The target was a PAAR domain-containing protein from Burkholderia contaminans, and the sequence used may represent a single domain of it. The binding site combined short strands, rich in hydrophobic side chains, with neighboring loops that carried both polar and nonpolar groups. All structures and binding effects described here were predicted by computation, and none was measured in the laboratory.

Target sequence: MQDIVCEGDMTDHGGVVMQGFANSDLNGRKIAGLGHLVSCPKCKGVFPIAEGSPSYDIDGVPVALHNMKTSCGASLIAGGSHGSVG

Starting sequence of the 79-residue minibinder: GDEELSDEQLEKMSKNFKEMAKNMKKQAKEQIEELLKEPGGREQAEKVAKAFSETFRIMARWFARRLLRRRRALRRRRG

Backbone model:
């Protein structure tokens, strides 16, 4: 079971998913997919998501899931809005 | 069928991939242009270009796979 990644979720490189599907959201946050952009301070740039679900797509674009990779090698962390670290 | 696409769905998917490819090319270009303004930025610009190019190829393969599944499904339905 893998959780869906949304705009605003973070990566293990300290990056943030900056983009998602315009008309598809999960609890008010846009769902992210293959090719959507992710900031990456470690890799000093903005890089697209490079993996997607084989089973779930939105208009032909695979949805991004937890632990999938960006093109800079970062791992996506689904549900960053649920994790509060003081 | 879990792999069949209507003509409308295929056109929508194709339009979506074209729009995403356009946006990715624009983002890569903007980043590369900014990086090349800085000393030592060429190496990073090459990394950005490579990352976007490989991701675009991955996206194109997903699109091609959906097309192949549709053509295969149509052949099976006709006999």
């Amino acid at each position: 079971m893998q959780d869906i990644v949304c705009e605003g979720d973070m990566t293990d490189h300290g990056g943030v998913v900056m983009q998602g599907f315009a008309n598809s959201d999960l609890n008010g946050r846009k769902i992210a997919g293959l090719g959507h952009l992710v900031s990456c301070p470690k890799c000093k740039g903005v890089f697209p998501i490079a993996e997607g679900s084989p089973s779930y797509d939105i208009d032909g674009v695979p949805v991004a899931l937890h632990n999938m990779k960006t093109s800079c090698g970062a791992s996506l962390i689904a549900g960053g809005s649920h994790g509060s670290v003081g | 069928g879990d792999e069949e696409l209507s003509d409308e769905q295929l056109e929508k998917m194709s339009k979506n991939f074209k729009e995403m490819a356009k946006n990715m090319k624009k983002q890569a270009k903007e980043q590369i242009e900014e990086l090349l303004k800085e000393p030592g930025g060429r190496e990073q610009a090459e990394k950005v270009a490579k990352a976007f190019s490989e991701t675009f190829r991955i996206m194109a393969r997903w699109f091609a796979r959906r097309l192949l599944r549709r053509r295969r499904a149509l052949r099976r339905r006709r006999g």

The binder addressed the site with two helices. Helix 1 ran from the target's Asp59–Val61 loop past Gly35 and Leu37 to Val46, while helix 2 lay over target Phe47, Pro48 and Leu34 and reached Asp57. Each candidate carried two binder substitutions and was compared with the baseline, the best design up to that point.

The first candidate changed Gln27 to Glu and Trp62 to Tyr. Gln27 had rested on target Leu37, and Trp62 on target Leu34, Pro54 and Pro62. Predicted binding was essentially unchanged, and the baseline stayed. The smaller Tyr62 ring kept only Pro62, while Glu27 added target Val46 and binder Gln31 reached target Gly45. Either the lost contacts mattered little or the gains offset them.

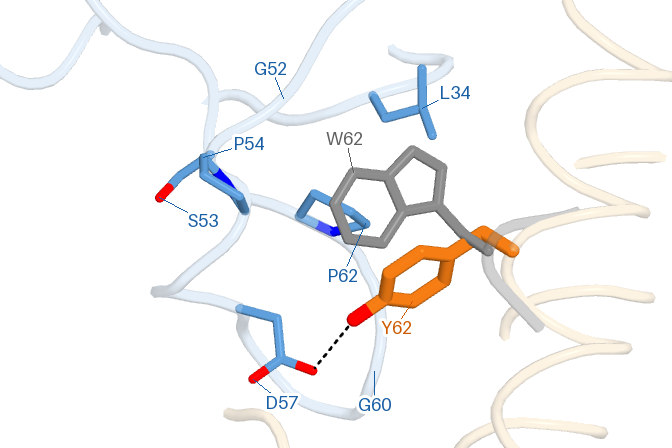
Trp62 to Tyr near target Leu34, Pro54 and Pro62, with the old side chain gray, the new one orange and target residues blue, as in all close-ups. The close-ups each come from a single predicted structure, whose polar contacts are dashed; the text counts only contacts that most of the models share.

Met13 to Thr was then paired with Phe52 to Leu. In helix 1, Met13 had lain against target Asp59 and Gly60; in helix 2, Phe52 had covered target Leu37, Val46, Phe47 and Pro48. The candidate ranked far worse and was discarded. Thr13 stayed on Gly60 and hydrogen-bonded to the Asp59 backbone, but Leu52 made no stable contact. Leucine probably lacked the reach and broad face needed to cover this hydrophobic patch.

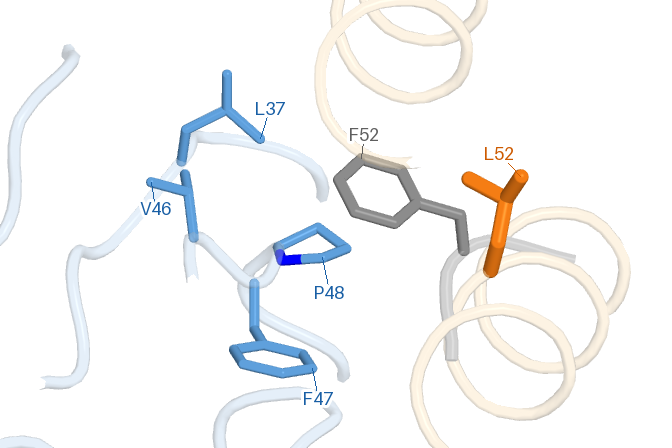
Phe52 to Leu beside target Leu37, Val46, Phe47 and Pro48.

Another candidate converted Met20, which sat on target Gly35 and Val61, and Met59, which touched target Leu34, both to Phe. Predicted binding was reduced, so neither was kept. Phe59 contacted Leu34 and Val61, but Phe20 only grazed Leu34, and binder Trp62 lost its contact with that residue. The rigid rings may have fitted here less readily than the flexible methionines.

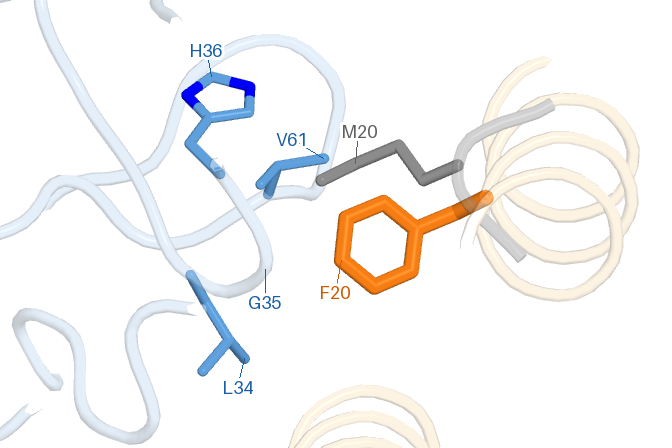
Met20 to Phe with target Leu34, Gly35, His36 and Val61.

Leu10 to Met came next, with Met20 to Asn. Leu10 had no lasting target contact, whereas Met20 lay over target Gly35 and Val61. The ranking hardly moved, and the baseline was retained. Met10 remained off the interface and Asn20 merely brushed Val61, suggesting that the packing of Met20 contributed little.

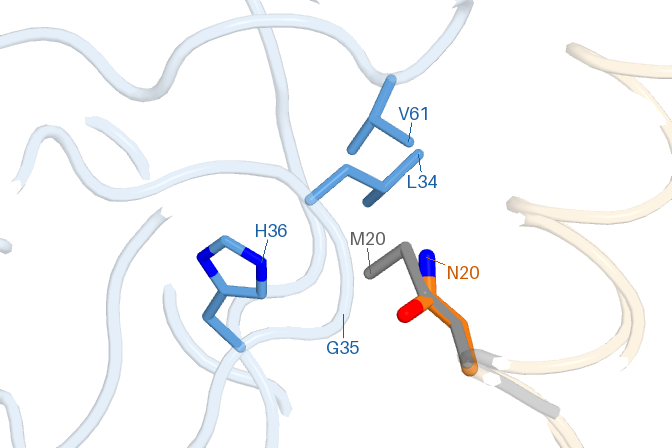
Met20 to Asn with target Leu34, Gly35, His36 and Val61.

Met20, still on target Gly35 and Val61, was also changed to Gln, together with Val48 to Ile, where valine had leaned on target Phe47. Predicted binding improved, and both substitutions entered the baseline. Gln20 lay against Gly35 and hydrogen-bonded to its backbone and to target Gln19, while Ile48 kept the Phe47 contact. One methylene longer than asparagine, glutamine plausibly reached polar partners that the shorter amide had missed, although the larger Ile48 may also have helped.

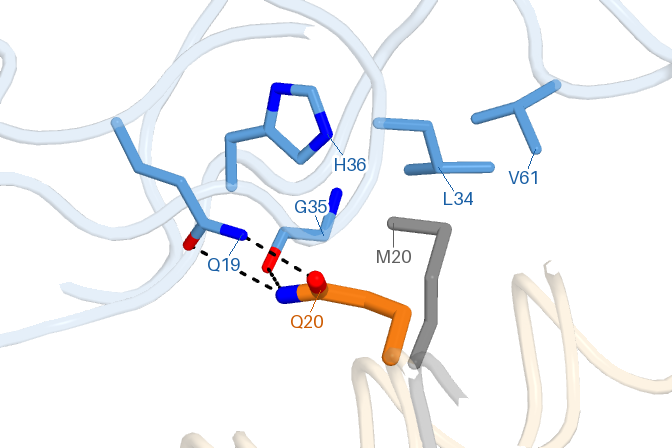
Met20 to Gln among target Gln19, Leu34, Gly35, His36 and Val61.

Met13 to Val was combined with Gln31 to Trp. Met13 had contacted target Asp59 and Gly60, and Gln31 had both touched target Val46 and hydrogen-bonded to its backbone. This candidate ranked far worse and was dropped. The binder could not be placed reliably, so no new contacts could be assigned. A bulky indole may have been a poor replacement for the amide at the strand, but Val13 could equally have been responsible.

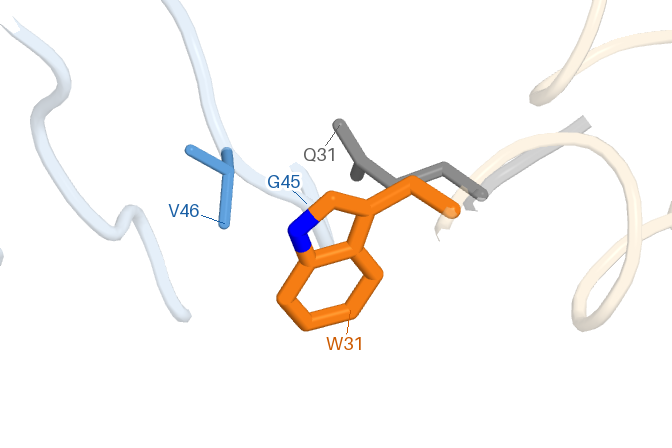
Gln31 to Trp near target Gly45 and Val46.

In the following candidate, Met13 to Lys accompanied Lys47 to Gly. The methionine had rested on target Asp59 and Gly60, and the binder's Lys47 had only skimmed target Cys43. A large reduction in predicted binding left the baseline in place. The binder shifted: Lys13 formed a salt bridge with target Asp57, Gln20 exchanged its hydrogen bonds to target Gln19 and Gly35 for one to Asp59, and Met24 left target Pro48. The new charge may have drawn helix 1 out of position, and glycine may have weakened helix 2.

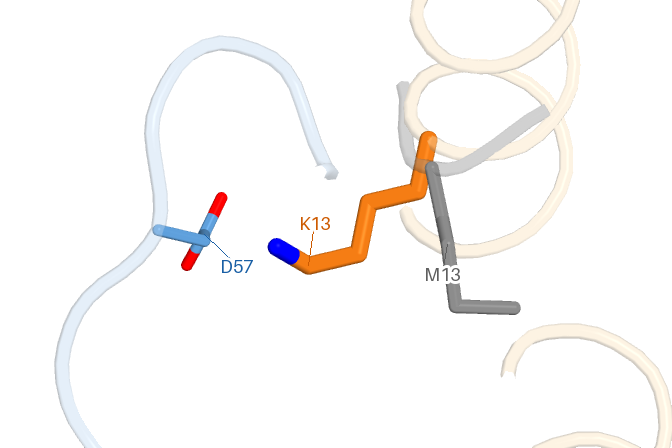
Met13 to Lys with target Asp57, the old binder superposed on the new pose.

Ala51 to Val and Phe52 to Leu altered adjacent positions in helix 2. Ala51 had touched target Phe47 and Ser71, and Phe52 the target patch of Leu37, Val46, Phe47 and Pro48. Predicted binding was greatly reduced, and the pair was rejected. Val51 preserved both contacts, whereas Leu52 again failed to engage. The same result with two different partner substitutions pointed to loss of the aromatic ring as the likely cause.

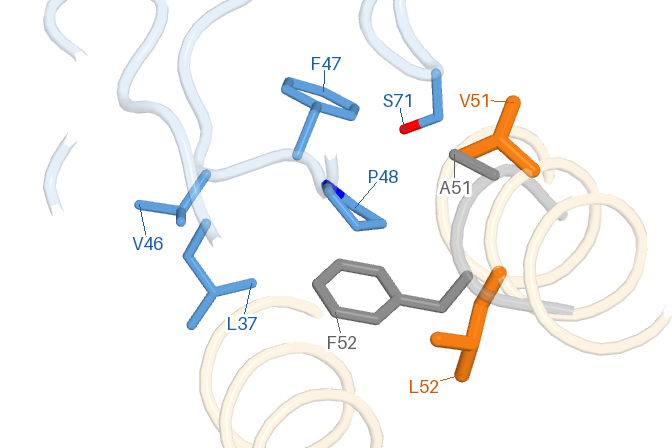
Ala51 to Val and Phe52 to Leu against target Leu37, Val46, Phe47, Pro48 and Ser71.

Met13 to Ile was tested with Phe52 to Tyr, again replacing the side chains on target Asp59 and Gly60 and on the Leu37, Val46, Phe47 and Pro48 patch. The candidate ranked better and became the baseline. Tyr52 covered Leu37, Val46 and Pro48 and added a hydrogen bond to the Val46 backbone. Ile13 kept the methionine's contacts. Nearby, binder Lys12 formed a salt bridge with Asp59 and Phe17 settled on target Gly60 and Val61, although Arg66 lost its salt bridge to target Asp57. Tyrosine probably suited a hydrophobic patch bordered by exposed backbone, but its effect was not separated from that of Ile13.

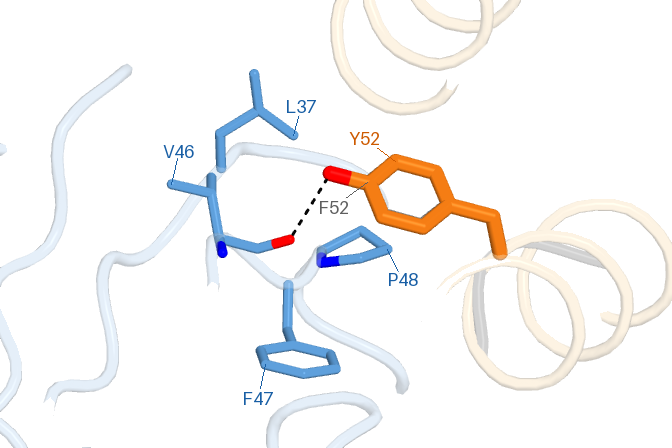
Phe52 to Tyr over target Leu37, Val46, Phe47 and Pro48.

Phe17 to Tyr and Gln44 to Asn followed. Phe17 had lain on target Gly60 and Val61, and Gln44 had hydrogen-bonded to the backbone of target Cys43 and Lys44. No appreciable change in predicted binding resulted, and the pair was not adopted. Tyr17 added a hydrogen bond to the Gly60 backbone and the Arg66 salt bridge returned, but the shorter Asn44 scarcely reached its partners. A gain at one position may have cancelled a loss at the other.

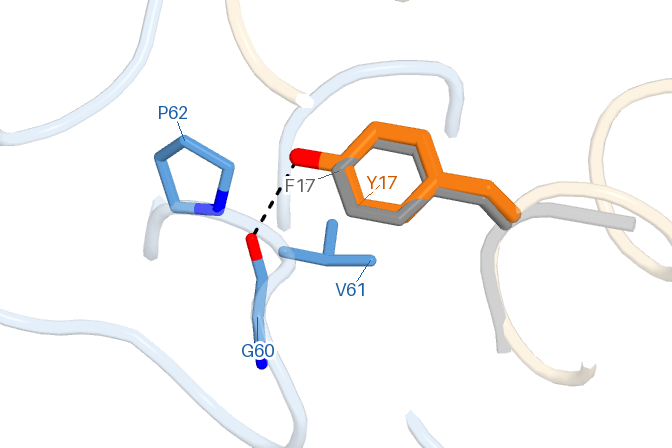
Phe17 to Tyr beside target Gly60, Val61 and Pro62.

Two amides were then exchanged for acids, Asn23 to Asp and Gln44 to Glu. Asn23 had hydrogen-bonded to target Gln19, and Gln44 to the target backbone at Cys43 and Lys44. The design ranked worse and was set aside. Asp23 retained its bond, but Glu44 lost stable contact with the target. A carboxylate cannot donate hydrogen bonds to backbone carbonyls as an amide can, which may explain the loss.

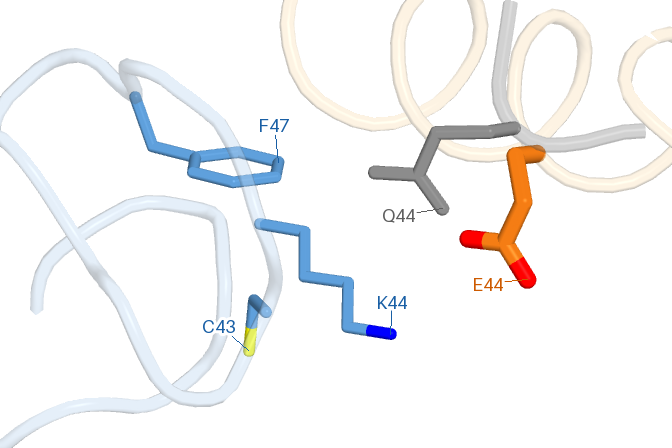
Gln44 to Glu near target Cys43, Lys44 and Phe47.

Met24 to Leu was paired with Ile48 to Met. Met24 had spanned target Gly35 and Pro48, and Ile48 had rested on target Phe47. Predicted binding was reduced, and the baseline stood. Met48 still touched Phe47, but Leu24 reached only Pro48, and binder Phe17 came away from target Gly60 and Val61. The shorter, branched leucine may have seated helix 1 less well, though Met48 could have contributed.

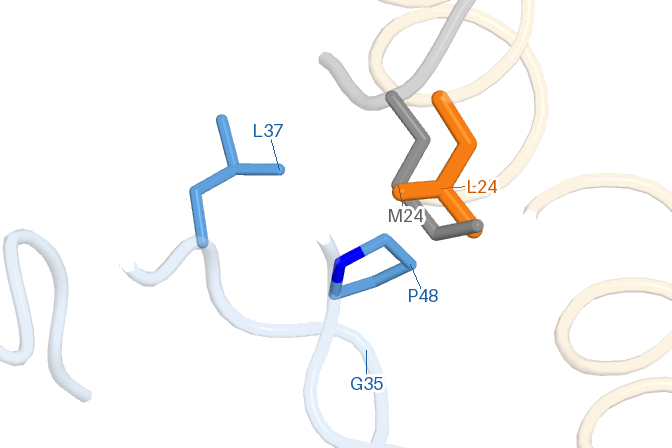
Met24 to Leu with target Gly35, Leu37 and Pro48.

A further candidate carried Asp2 to Glu and Gln31 to Tyr. Asp2, in a loop, had no persistent target contact, while Gln31 lay on target Val46 and bonded to its backbone. It ranked far worse, and neither substitution was retained. Tyr31 touched Val46 without the hydrogen bond, binder Phe17 left target Gly60 and Val61, and Gln20 traded target Gln19 for His36. Because Glu2 stayed off the interface, position 31 was the likelier cause, consistent with the earlier tryptophan result.

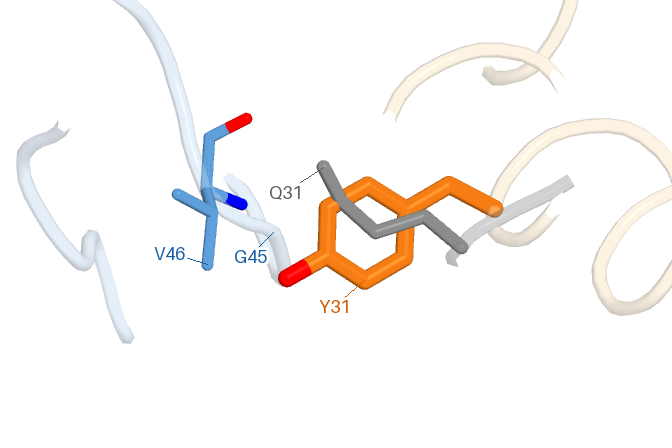
Gln31 to Tyr near target Gly45 and Val46.

Lys12 to Arg was combined with Phe17 to Tyr. Lys12 had formed a salt bridge with target Asp59, and Phe17 had covered target Gly60 and Val61. Here predicted binding improved, and both were carried into the baseline. Arg12 maintained the salt bridge and Tyr17 again bonded to the Gly60 backbone. Binder Asn16 gained contacts with Asp59 and Val61, and Arg66 paired with target Asp57 once more. This acidic loop appeared to reward basic residues and backbone hydrogen bonds. The advantage over the earlier Tyr17 candidate could have come from Arg12, from keeping Gln44, or from both.

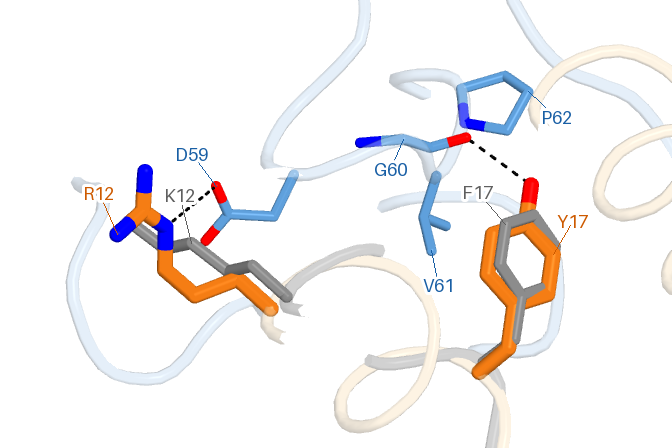
Lys12 to Arg and Phe17 to Tyr along target Asp59, Gly60, Val61 and Pro62.

Ala51 to Ser and Thr55 to Val were examined together. Ala51 had contacted target Phe47 and Ser71, and Thr55 target Pro48. With predicted binding about unchanged, the baseline remained. Ser51 kept only Phe47, while Val55 extended from Pro48 to target Ala50. These small side chains seemed to tolerate modest changes in polarity, unless opposing effects had balanced.

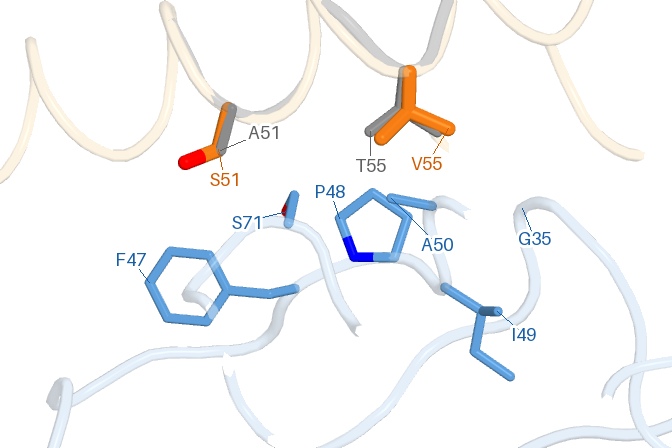
Ala51 to Ser and Thr55 to Val near target Phe47, Pro48, Ala50 and Ser71.

Thr55 to Val was also tried with Tyr52 to Phe. Thr55 had rested on target Pro48, and Tyr52 had covered target Leu37, Val46, Phe47 and Pro48 while bonding to the Val46 backbone. The candidate ranked worse and was not kept. Val55 again reached target Ala50, but Phe52 lacked both the hydrogen bond and the Phe47 contact, and binder Tyr17 disengaged from target Gly60. Since Val55 had been tolerated alongside Ser51, the missing hydroxyl at position 52 was the more probable cause.

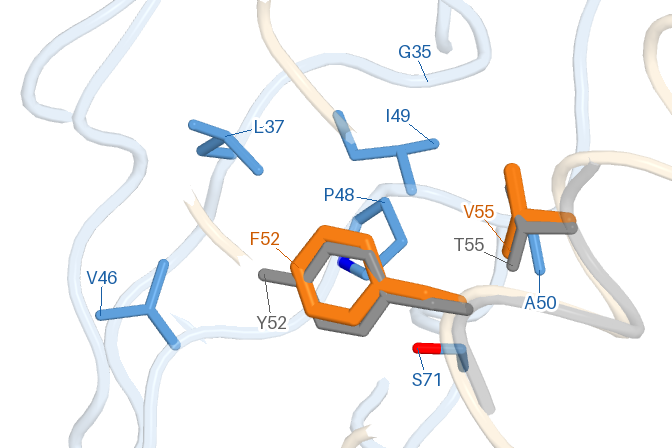
Tyr52 to Phe and Thr55 to Val with target Leu37, Val46, Pro48 and Ala50.

Gln20 and the binder's Ile58 were each changed to Lys. Gln20 had touched target Gly35 and His36 and hydrogen-bonded to target Gln19 and the Gly35 backbone; Ile58 had lain on target Leu34. Predicted binding was sharply reduced, and both were discarded. Lys20 bonded instead to His36 and the Leu34 backbone, and Lys58 left Leu34 for the backbone of target Ala50. Binder Asn16 also lost contacts with the target loop around Asp59. The new hydrogen bonds apparently did not make up for the lost contacts and the cost of placing charges near hydrophobic surface.

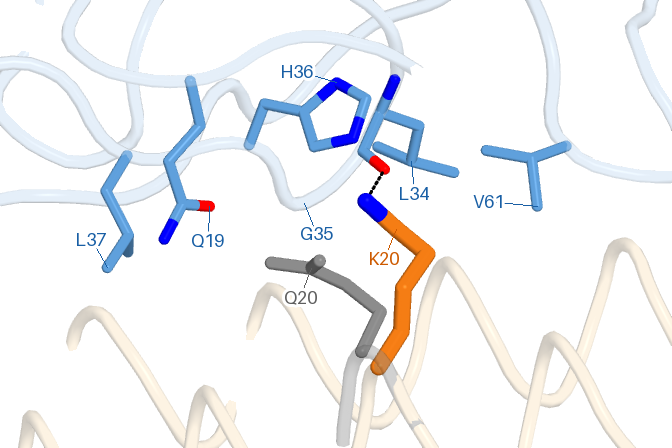
Gln20 to Lys among target Gln19, Leu34, Gly35, His36 and Val61.

The best design overall was the baseline established by Lys12 to Arg and Phe17 to Tyr, which also carried Met13 to Ile, Met20 to Gln, Val48 to Ile and Phe52 to Tyr. It ranked far better than the starting design, and its interface was predicted with confidence.

Final sequence: GDEELSDEQLERISKNYKEQAKNMKKQAKEQIEELLKEPGGREQAEKIAKAYSETFRIMARWFARRLLRRRRALRRRRG

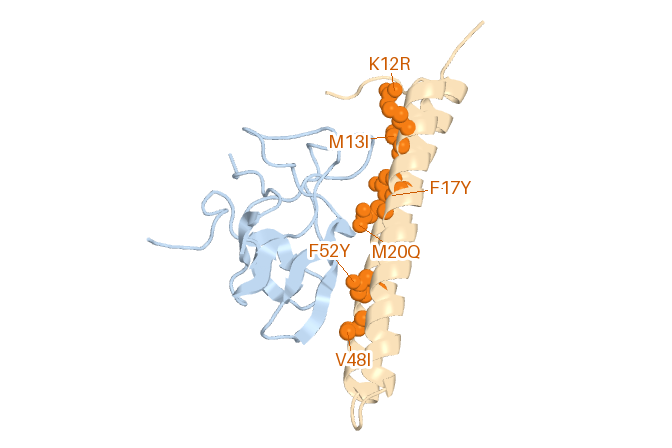
The whole final complex, with the target pale blue, the binder pale orange and side chains that differ from the start shown as orange spheres.

Taken together, the predictions favored a hydrophobic center edged with hydrogen bonds to the target backbone. The clearest preference was for an aromatic residue at binder position 52, ideally tyrosine, over target Leu37, Val46, Phe47 and Pro48. Around it, the favored design kept Met24 and Ile48 on the same strand, small residues at 51 and 55, and Ile58, Met59 and Trp62 on target Leu34. Glutamine was preferred at binder positions 20, 31 and 44, where a long, neutral amide could reach the target backbone at Gly35, Val46 and Cys43–Lys44, respectively. The target's Asp57–Val61 loop was best served by binder Arg12 and Arg66 on its aspartates, with Ile13, Asn16 and Tyr17 along its backbone. Although the substitutions were always tested in pairs, the predictions argued against leucine at 52 or 24, aromatic rings at 20 or 31, an acid at 44, and lysine at 13, 20 or 58.